Scientist: The surface this nanobody covers is mostly β-sheet, with acidic, polar and hydrophobic side chains and loops at its edges. It belongs to a DUF1934 family protein from Mycoplasma nasistruthionis.

The target sequence is: MNNKIKFKSVFTTLHDNKQQIIQFDAPLTIEEYPEEGFKQLIFNEPKLNQKNIIELYDNKAIFYTDNTTVELLQEGFGDVTINLTVPNNPNPIVMNWFTKVQEFTVSSNYLNFKYQMYSDKDTEAHTEFDLQIEIYQTEAN

The starting binder is: QVQLVESGGGLVQVGGSLRLSCVVSGSNVVIPLIGWYRQAPGKRREMVADIWYSGRTNYAGSVKGRFTISRDNAKKTSYLQMNNVKPEDTGVYYCRLKNYGGYWGQGTQVTVSS

Computed backbone of the complex, before any changes:
Amino acid sequence: MNNKIKFKSVFTTLHDNKQQIIQFDAPLTIEEYPEEGFKQLIFNEPKLNQKNIIELYDNKAIFYTDNTTVELLQEGFGDVTINLTVPNNPNPIVMNWFTKVQEFTVSSNYLNFKYQMYSDKDTEAHTEFDLQIEIYQTEAN
Amino acid sequence: QVQLVESGGGLVQVGGSLRLSCVVSGSNVVIPLIGWYRQAPGKRREMVADIWYSGRTNYAGSVKGRFTISRDNAKKTSYLQMNNVKPEDTGVYYCRLKNYGGYWGQGTQVTVSS
């Protein structure tokens, strides 16, 4: 049995209401850490082959990529760190943004996160995300 | 490659203080979130504190008010200041860099003596 992830993220830039969709299926590795109280969903985005890790807790989730770390808290603002590599600069530029979750659903084979992202907690949200994740299995031949 | 090295462990008397350091090495490493964990013999590893690049911190209830986590982003180093230590604080202390699936150091022993 091979684990697979179906990933669909619909995100909307709120200034102009332009919408983009990222959707794919990929092989999935699930790692359990019951002593630490979380599990990890590990997969590569297939177009760019970018590694993604979702670290799942009961009341929060943390998303890791090569250049971003995104915290989703069931309550309150989460932290975001975005690392930008600038040509001819050996020091990356780090931006700190924030999330606020509207919907947080975690089950054994389905995740749904609706959240907004802010450059500043005191301003209007910049982007809204609707992330739906399904975990399923296929038989190995 | 990313490596984490803890230091500063040792013997400390009850009520005393100790400062742990965790140095993260690797080319072009950014440390979005780094944490300290501890494990006493026969017990599960538990979170002690963590700190985001922004400086936001979280503490376990058992150490709140006694321990302070900090970081120096230029030195890629996290510090755990342990004040008013108790026998319950005895254990191996690990730092963890939580991006890229997580990296752990080898640990440093803290022993609180009465």
């Amino acid at each position: 049995m091979n684990n697979k992830i179906k990933f669909k993220s619909v995100f909307t830039t709120l200034h102009d209401n332009k919408q983009q969709i990222i959707q794919f299926d990929a092989p999935l590795t699930i790692e359990e850490y019951p002593e630490e109280g979380f599990k990890q969903l590990i997969f590569n985005e297939p177009k760019l082959n970018q590694k993604n890790i979702i670290e799942l807790y009961d009341n929060k989730a943390i998303f890791y990529t090569d250049n971003t770390t995104v915290e989703l808290l069931q309550e309150g603002f989460g932290d975001v760190t975005i690392n930008l590599t600038v040509p001819n600069n050996p020091n990356p530029i780090v931006m700190n943004w924030f999330t606020k979750v509207q919907e947080f659903t975690v089950s054994s084979n389905y995740l749904n996160f609706k959240y907004q992202m802010y450059s500043d907690k005191d301003t209007e949200a910049h982007t809204e995300f609707d992330l739906q994740i399904e975990i399923y299995q296929t038989e190995a031949n | 490659q990313v490596q984490l090295v803890e230091s500063g462990g040792g013997l400390v008397q009850v009520g005393g203080s100790l400062r742990l350091s965790c140095v993260v090495s690797g080319s072009n490493v950014v440390i979005p979130l780094i944490g300290w964990y501890r494990q006493a013999p026969g017990k599960r590893r538990e979170m002690v504190a963590d700190i985001w690049y922004s400086g936001r911190t979280n503490y376990a209830g058992s150490v709140k008010g006694r321990f302070t986590i900090s970081r120096d982003n230029a030195k890629k180093t996290s510090y755990l200041q342990m004040n008013n230590v108790k026998p319950e604080d005895t254990g191996v202390y690990y730092c963890r860099l939580k991006n890229y699936g997580g990296y752990w150091g080898q640990g440093t022993q803290v022993t609180v003596s009465s």

Numbering runs sequentially along each chain, without an antibody scheme. What do the binder mutations W52Y and Y53G do together?

Colleague: Every structure and binding effect here is a computed estimate, not a measurement. This pair is predicted to be strongly deleterious. In the binder's CDR2 loop, Trp52 lies against target Thr69, Glu71 and Asp79, and Tyr53 against target Val94. The variant cannot be placed reliably, perhaps because both positions lose packing surface.

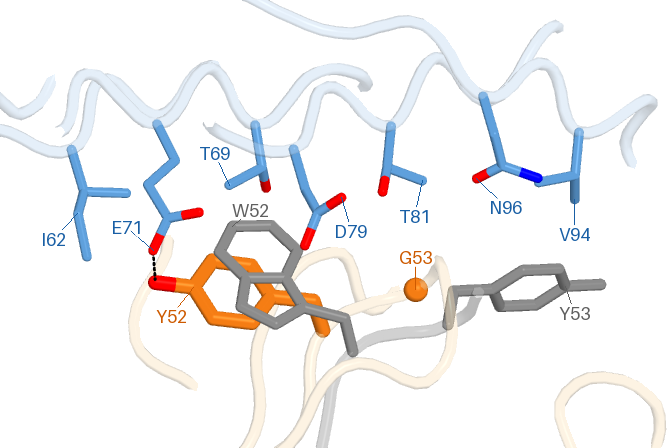
W52Y and Y53G, with old side chains gray, new ones orange and target residues, including Thr69, Glu71, Asp79 and Val94, blue. Dashes in these pictures mark polar contacts in a single prediction; only those that persist from model to model count as bonds in the text.

Scientist: What about R96S, in CDR3?

Colleague: Predicted affinity falls. Binder Arg96 forms a salt bridge with target Glu55, which a short, uncharged serine cannot reproduce. That may be why the binding mode becomes uncertain.

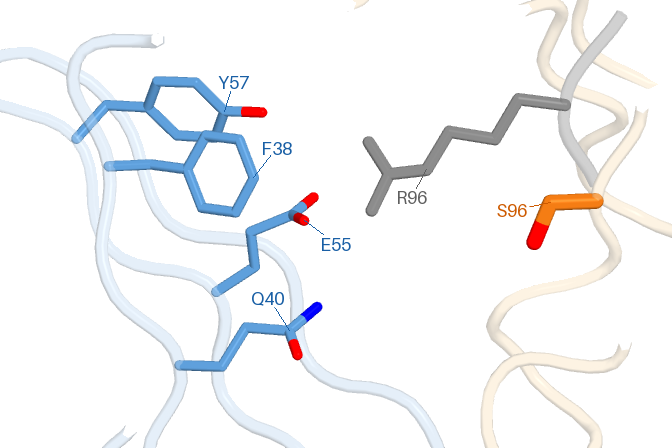
R96S beside target Phe38, Gln40, Glu55 and Tyr57.

Scientist: And Y53D with R56W?

Colleague: Predicted affinity falls sharply. Binder Arg56 pairs with target Glu71 and Asp79, while Tyr53 covers target Val94. No dependable complex emerges. Removing a positive charge and adding a negative one probably suits this acidic patch poorly.

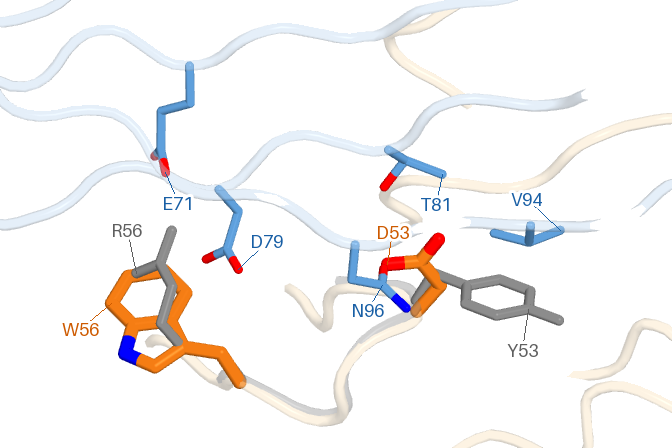
Y53D and R56W overlaid on the earlier pose, near target Glu71, Asp79 and Val94.

Scientist: How do Y53F and R56I fare?

Colleague: They are predicted to be deleterious, and the docking is unresolved. Phenylalanine keeps a ring that could cover target Val94, but isoleucine cannot form the salt bridges to target Glu71 and Asp79. Their loss is a plausible cause, though neither mutation is isolated.

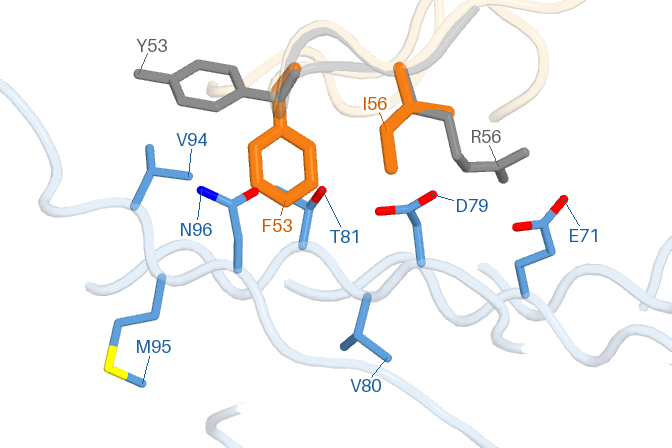
Y53F and R56I overlaid on the earlier pose, near target Glu71, Asp79 and Val94.

Scientist: What happens with Y100N?

Colleague: Predicted affinity rises sharply, and this variant replaces the start as the running best. In CDR3, Tyr100 touches target Asp66 and hydrogen-bonds to its backbone. Asn100 hydrogen-bonds to target Lys51 and Asp66 and nestles against Ile53, Tyr64 and Thr65. The compact amide seems to fit more closely, although binder Lys98 loses its salt bridge to target Glu55.

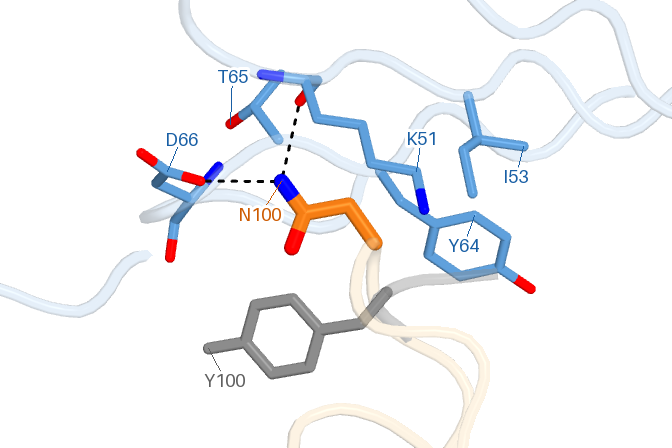
Y100N among target Lys51, Ile53, Tyr64, Thr65 and Asp66.

Scientist: On that background, what does W52K do?

Colleague: It is predicted to be highly deleterious, leaving no trustworthy placement. Lysine might seem a match for target Glu71 and Asp79, but its charge apparently cannot make up for the tryptophan's packing against them and Thr69.

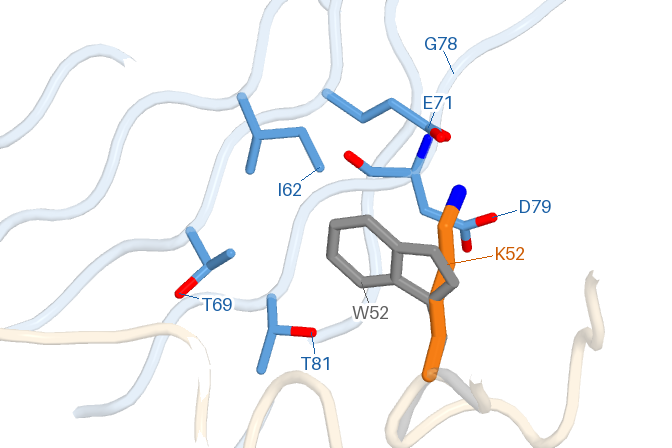
W52K overlaid on the earlier pose, near target Thr69, Glu71 and Asp79.

Scientist: And P32L, in CDR1?

Colleague: Predicted affinity drops. Binder Pro32 rests on target Thr69 and Thr81, whereas leucine meets target Asn67, Thr68, Thr81 and Asn83 as the binder shifts. Binder Lys98 takes over target Glu55 from Arg96, and binder Ser54 loses its hydrogen bond to target Asp79. The larger hydrophobic side chain may push the loops out of alignment.

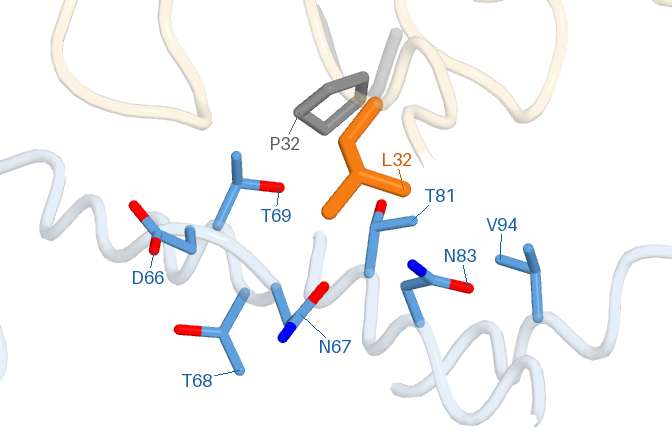
P32L with target Asn67, Thr68, Thr69, Thr81 and Asn83.

Scientist: What about W52T with K98R?

Colleague: The pair is predicted to be neutral and is not carried forward. Binder Thr52 trades tryptophan's broad packing for a hydrogen bond and contact with target Asp79. Binder Lys98 lies on target Tyr64, while Arg98 bonds to target Glu55 and Tyr57. Gains may be offset by lost salt bridges, from binder Arg56 to target Asp79 and binder Arg96 to target Glu55.

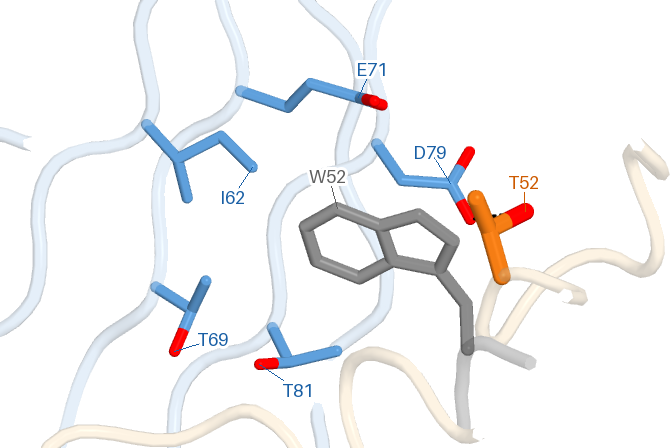
W52T near target Thr69, Glu71 and Asp79.

Scientist: And W52T with N100I?

Colleague: This is predicted to be beneficial, and both mutations join the running best. Binder Thr52 again hydrogen-bonds to target Asp79, which again loses its bridge to binder Arg56. Ile100 gives up asparagine's hydrogen bonds but fits against target Lys51, Asn52, Ile53, Tyr64 and Thr65. Binder Tyr53 also gains target Thr81 and Asn96, suggesting that CDR2 settles closer. Neither mutation can take sole credit.

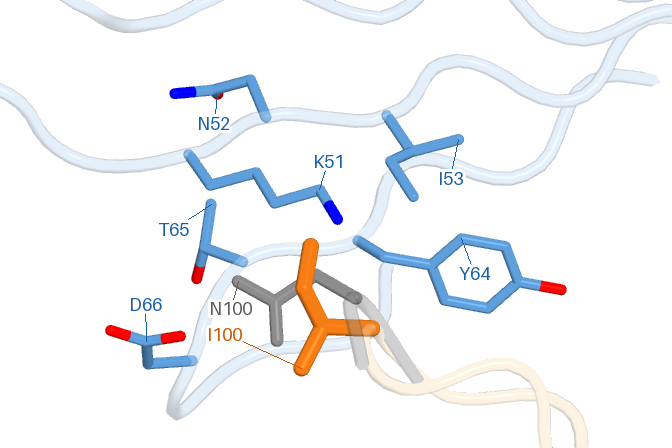
N100I among target Lys51, Asn52, Ile53, Tyr64 and Thr65.

Scientist: What do K98R and G101N do?

Colleague: Predicted affinity is essentially unchanged, so the running best stands. Binder Arg98 keeps lysine's hydrogen bond to target Tyr57 and adds a salt bridge to Glu55. Binder position 101 makes no lasting contact either way. Framework contacts with target Glu36 disappear, possibly cancelling the gain.

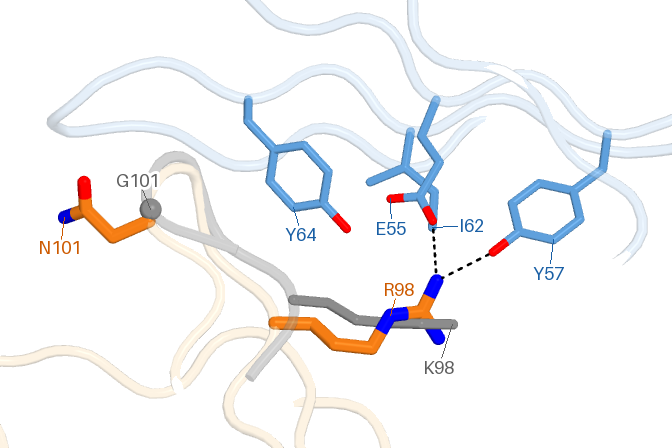
K98R and G101N with target Glu55, Tyr57 and Tyr64.

Scientist: How about R56K?

Colleague: Predicted affinity falls steeply. Binder Arg56 bridges to target Glu71, and with lysine the complex is poorly defined. Since the charge is retained, arginine's reach or its forked hydrogen-bonding group probably matters.

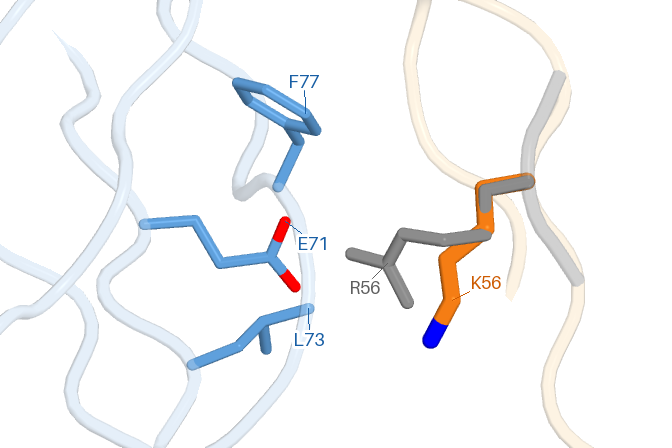
R56K overlaid on the earlier pose, near target Glu71, Leu73 and Phe77.

Scientist: And Y53L with I100W?

Colleague: They are predicted to be strongly deleterious, with no clear docking arrangement. Leucine removes the ring covering target Thr81, Val94 and Asn96, and tryptophan may crowd isoleucine's site by target Ile53 and Tyr64. Either could be responsible.

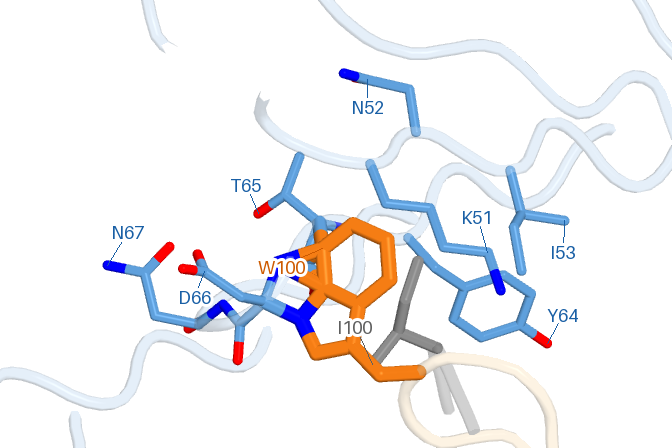
I100W near target Lys51, Ile53, Tyr64 and Asp66.

Scientist: What comes of N28I with S54H?

Colleague: A large fall in predicted affinity. Binder position 28 only grazes the target before and after. Binder His54 keeps serine's backbone hydrogen bond to target Asp79 but loses the side-chain one, bonding instead to the backbone of target Asn96. The binder shifts and CDR1 contacts rearrange, perhaps to accommodate histidine's bulk, though Ile28 may contribute.

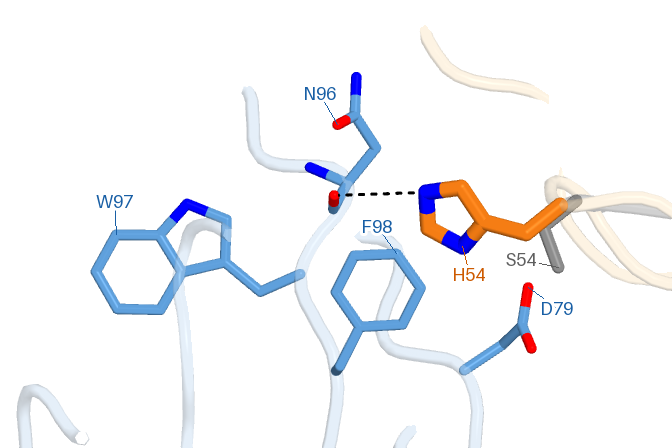
S54H with target Asp79, Asn96, Trp97 and Phe98.

Scientist: And S54H with N99E?

Colleague: This is predicted to be very deleterious, and the binder's position becomes uncertain. The serine hydroxyl that bonds to target Asp79 is gone, and binder Asn99, which only brushes target Tyr64, becomes a charged residue. Both His54 variants fare poorly, which casts suspicion on it without isolating it.

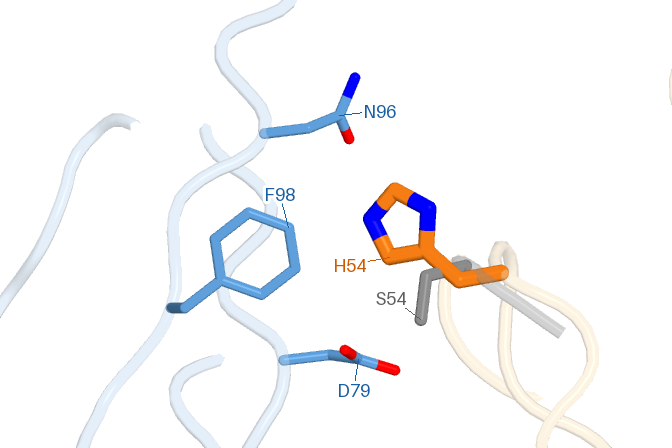
S54H beside target Asp79, Asn96 and Phe98.

Scientist: What about Y53H with R56L?

Colleague: Predicted affinity drops heavily, and no convincing complex forms in the prediction. Leucine cannot replace arginine's salt bridge to target Glu71, and histidine probably covers target Thr81, Val94 and Asn96 less well than tyrosine.

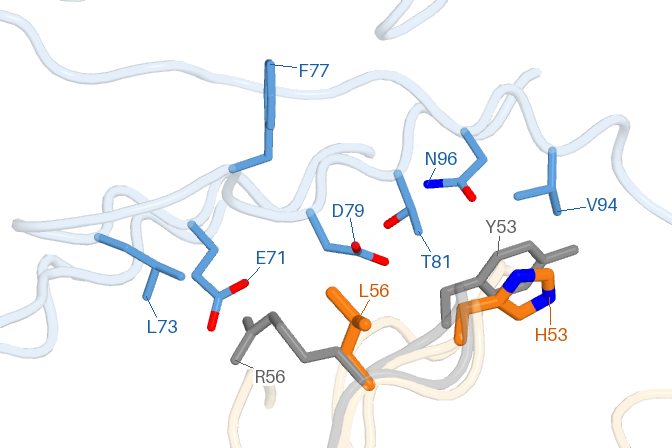
Y53H and R56L overlaid on the earlier pose, near target Glu71, Thr81, Val94 and Asn96.

Scientist: How do P32N and I100E fare?

Colleague: Predicted affinity rises, making this the running best. Binder Asn32 keeps proline's packing on target Thr69 and Thr81 and adds hydrogen bonds to both and to Asn83. Binder Glu100 gives up isoleucine's contacts and touches target Asp66, a like-charge pairing that does not explain a gain. The new hydrogen bonds are a plausible cause, but the two effects cannot be separated.

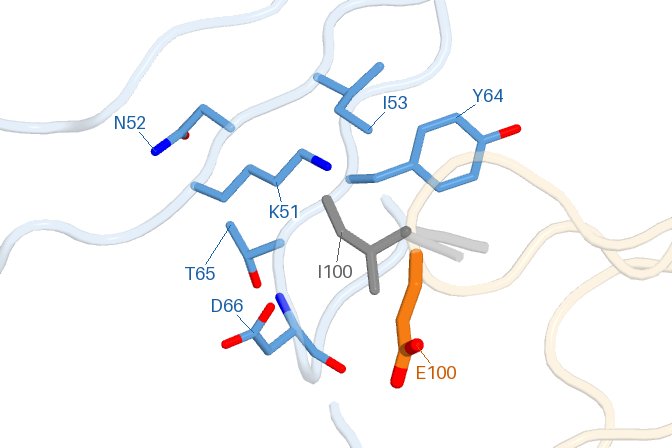
I100E near target Lys51, Ile53, Tyr64 and Asp66.

Scientist: Which design is best overall?

Colleague: That variant, which carries P32N, W52T and Y100E relative to the start and has far higher predicted affinity.

Its sequence is: QVQLVESGGGLVQVGGSLRLSCVVSGSNVVINLIGWYRQAPGKRREMVADITYSGRTNYAGSVKGRFTISRDNAKKTSYLQMNNVKPEDTGVYYCRLKNEGGYWGQGTQVTVSS

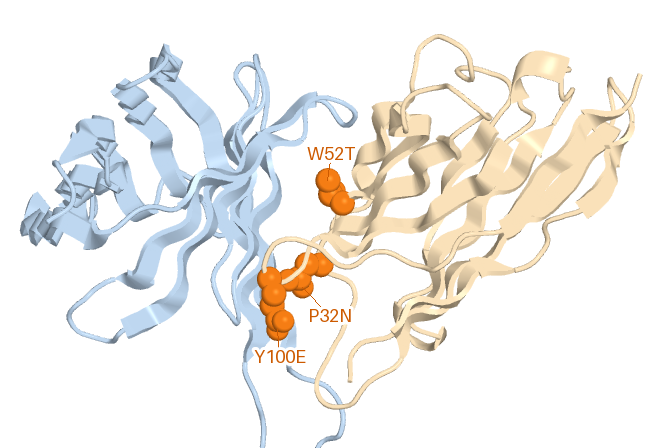
The final complex, with the target pale blue, the binder pale orange and side chains that differ from the start as orange spheres.

Scientist: So what does this target want from a binder?

Colleague: The predictions favor a CDR2 built around the target's acidic strand residues: small hydroxyl side chains at binder positions 52 and 54 for target Asp79, and arginine at 56 for target Glu71. Alongside them, binder Tyr53 covers target Thr81, Val94 and Asn96. In CDR1, a small amide at 32 appears to suit target Thr69, Thr81 and Asn83, and in CDR3, Arg96 pairs with target Glu55. Binder position 100 is more permissive, with asparagine, isoleucine and glutamate each appearing in improved variants.

The predictions argue against lysine at binder position 52 or 56, leucine at 32 and serine at 96. Less certainly, they also disfavor replacing Tyr53, histidine at 54 and large aromatics at 100. On this acidic surface, positive charge seems to help only when the side chain's shape also fits.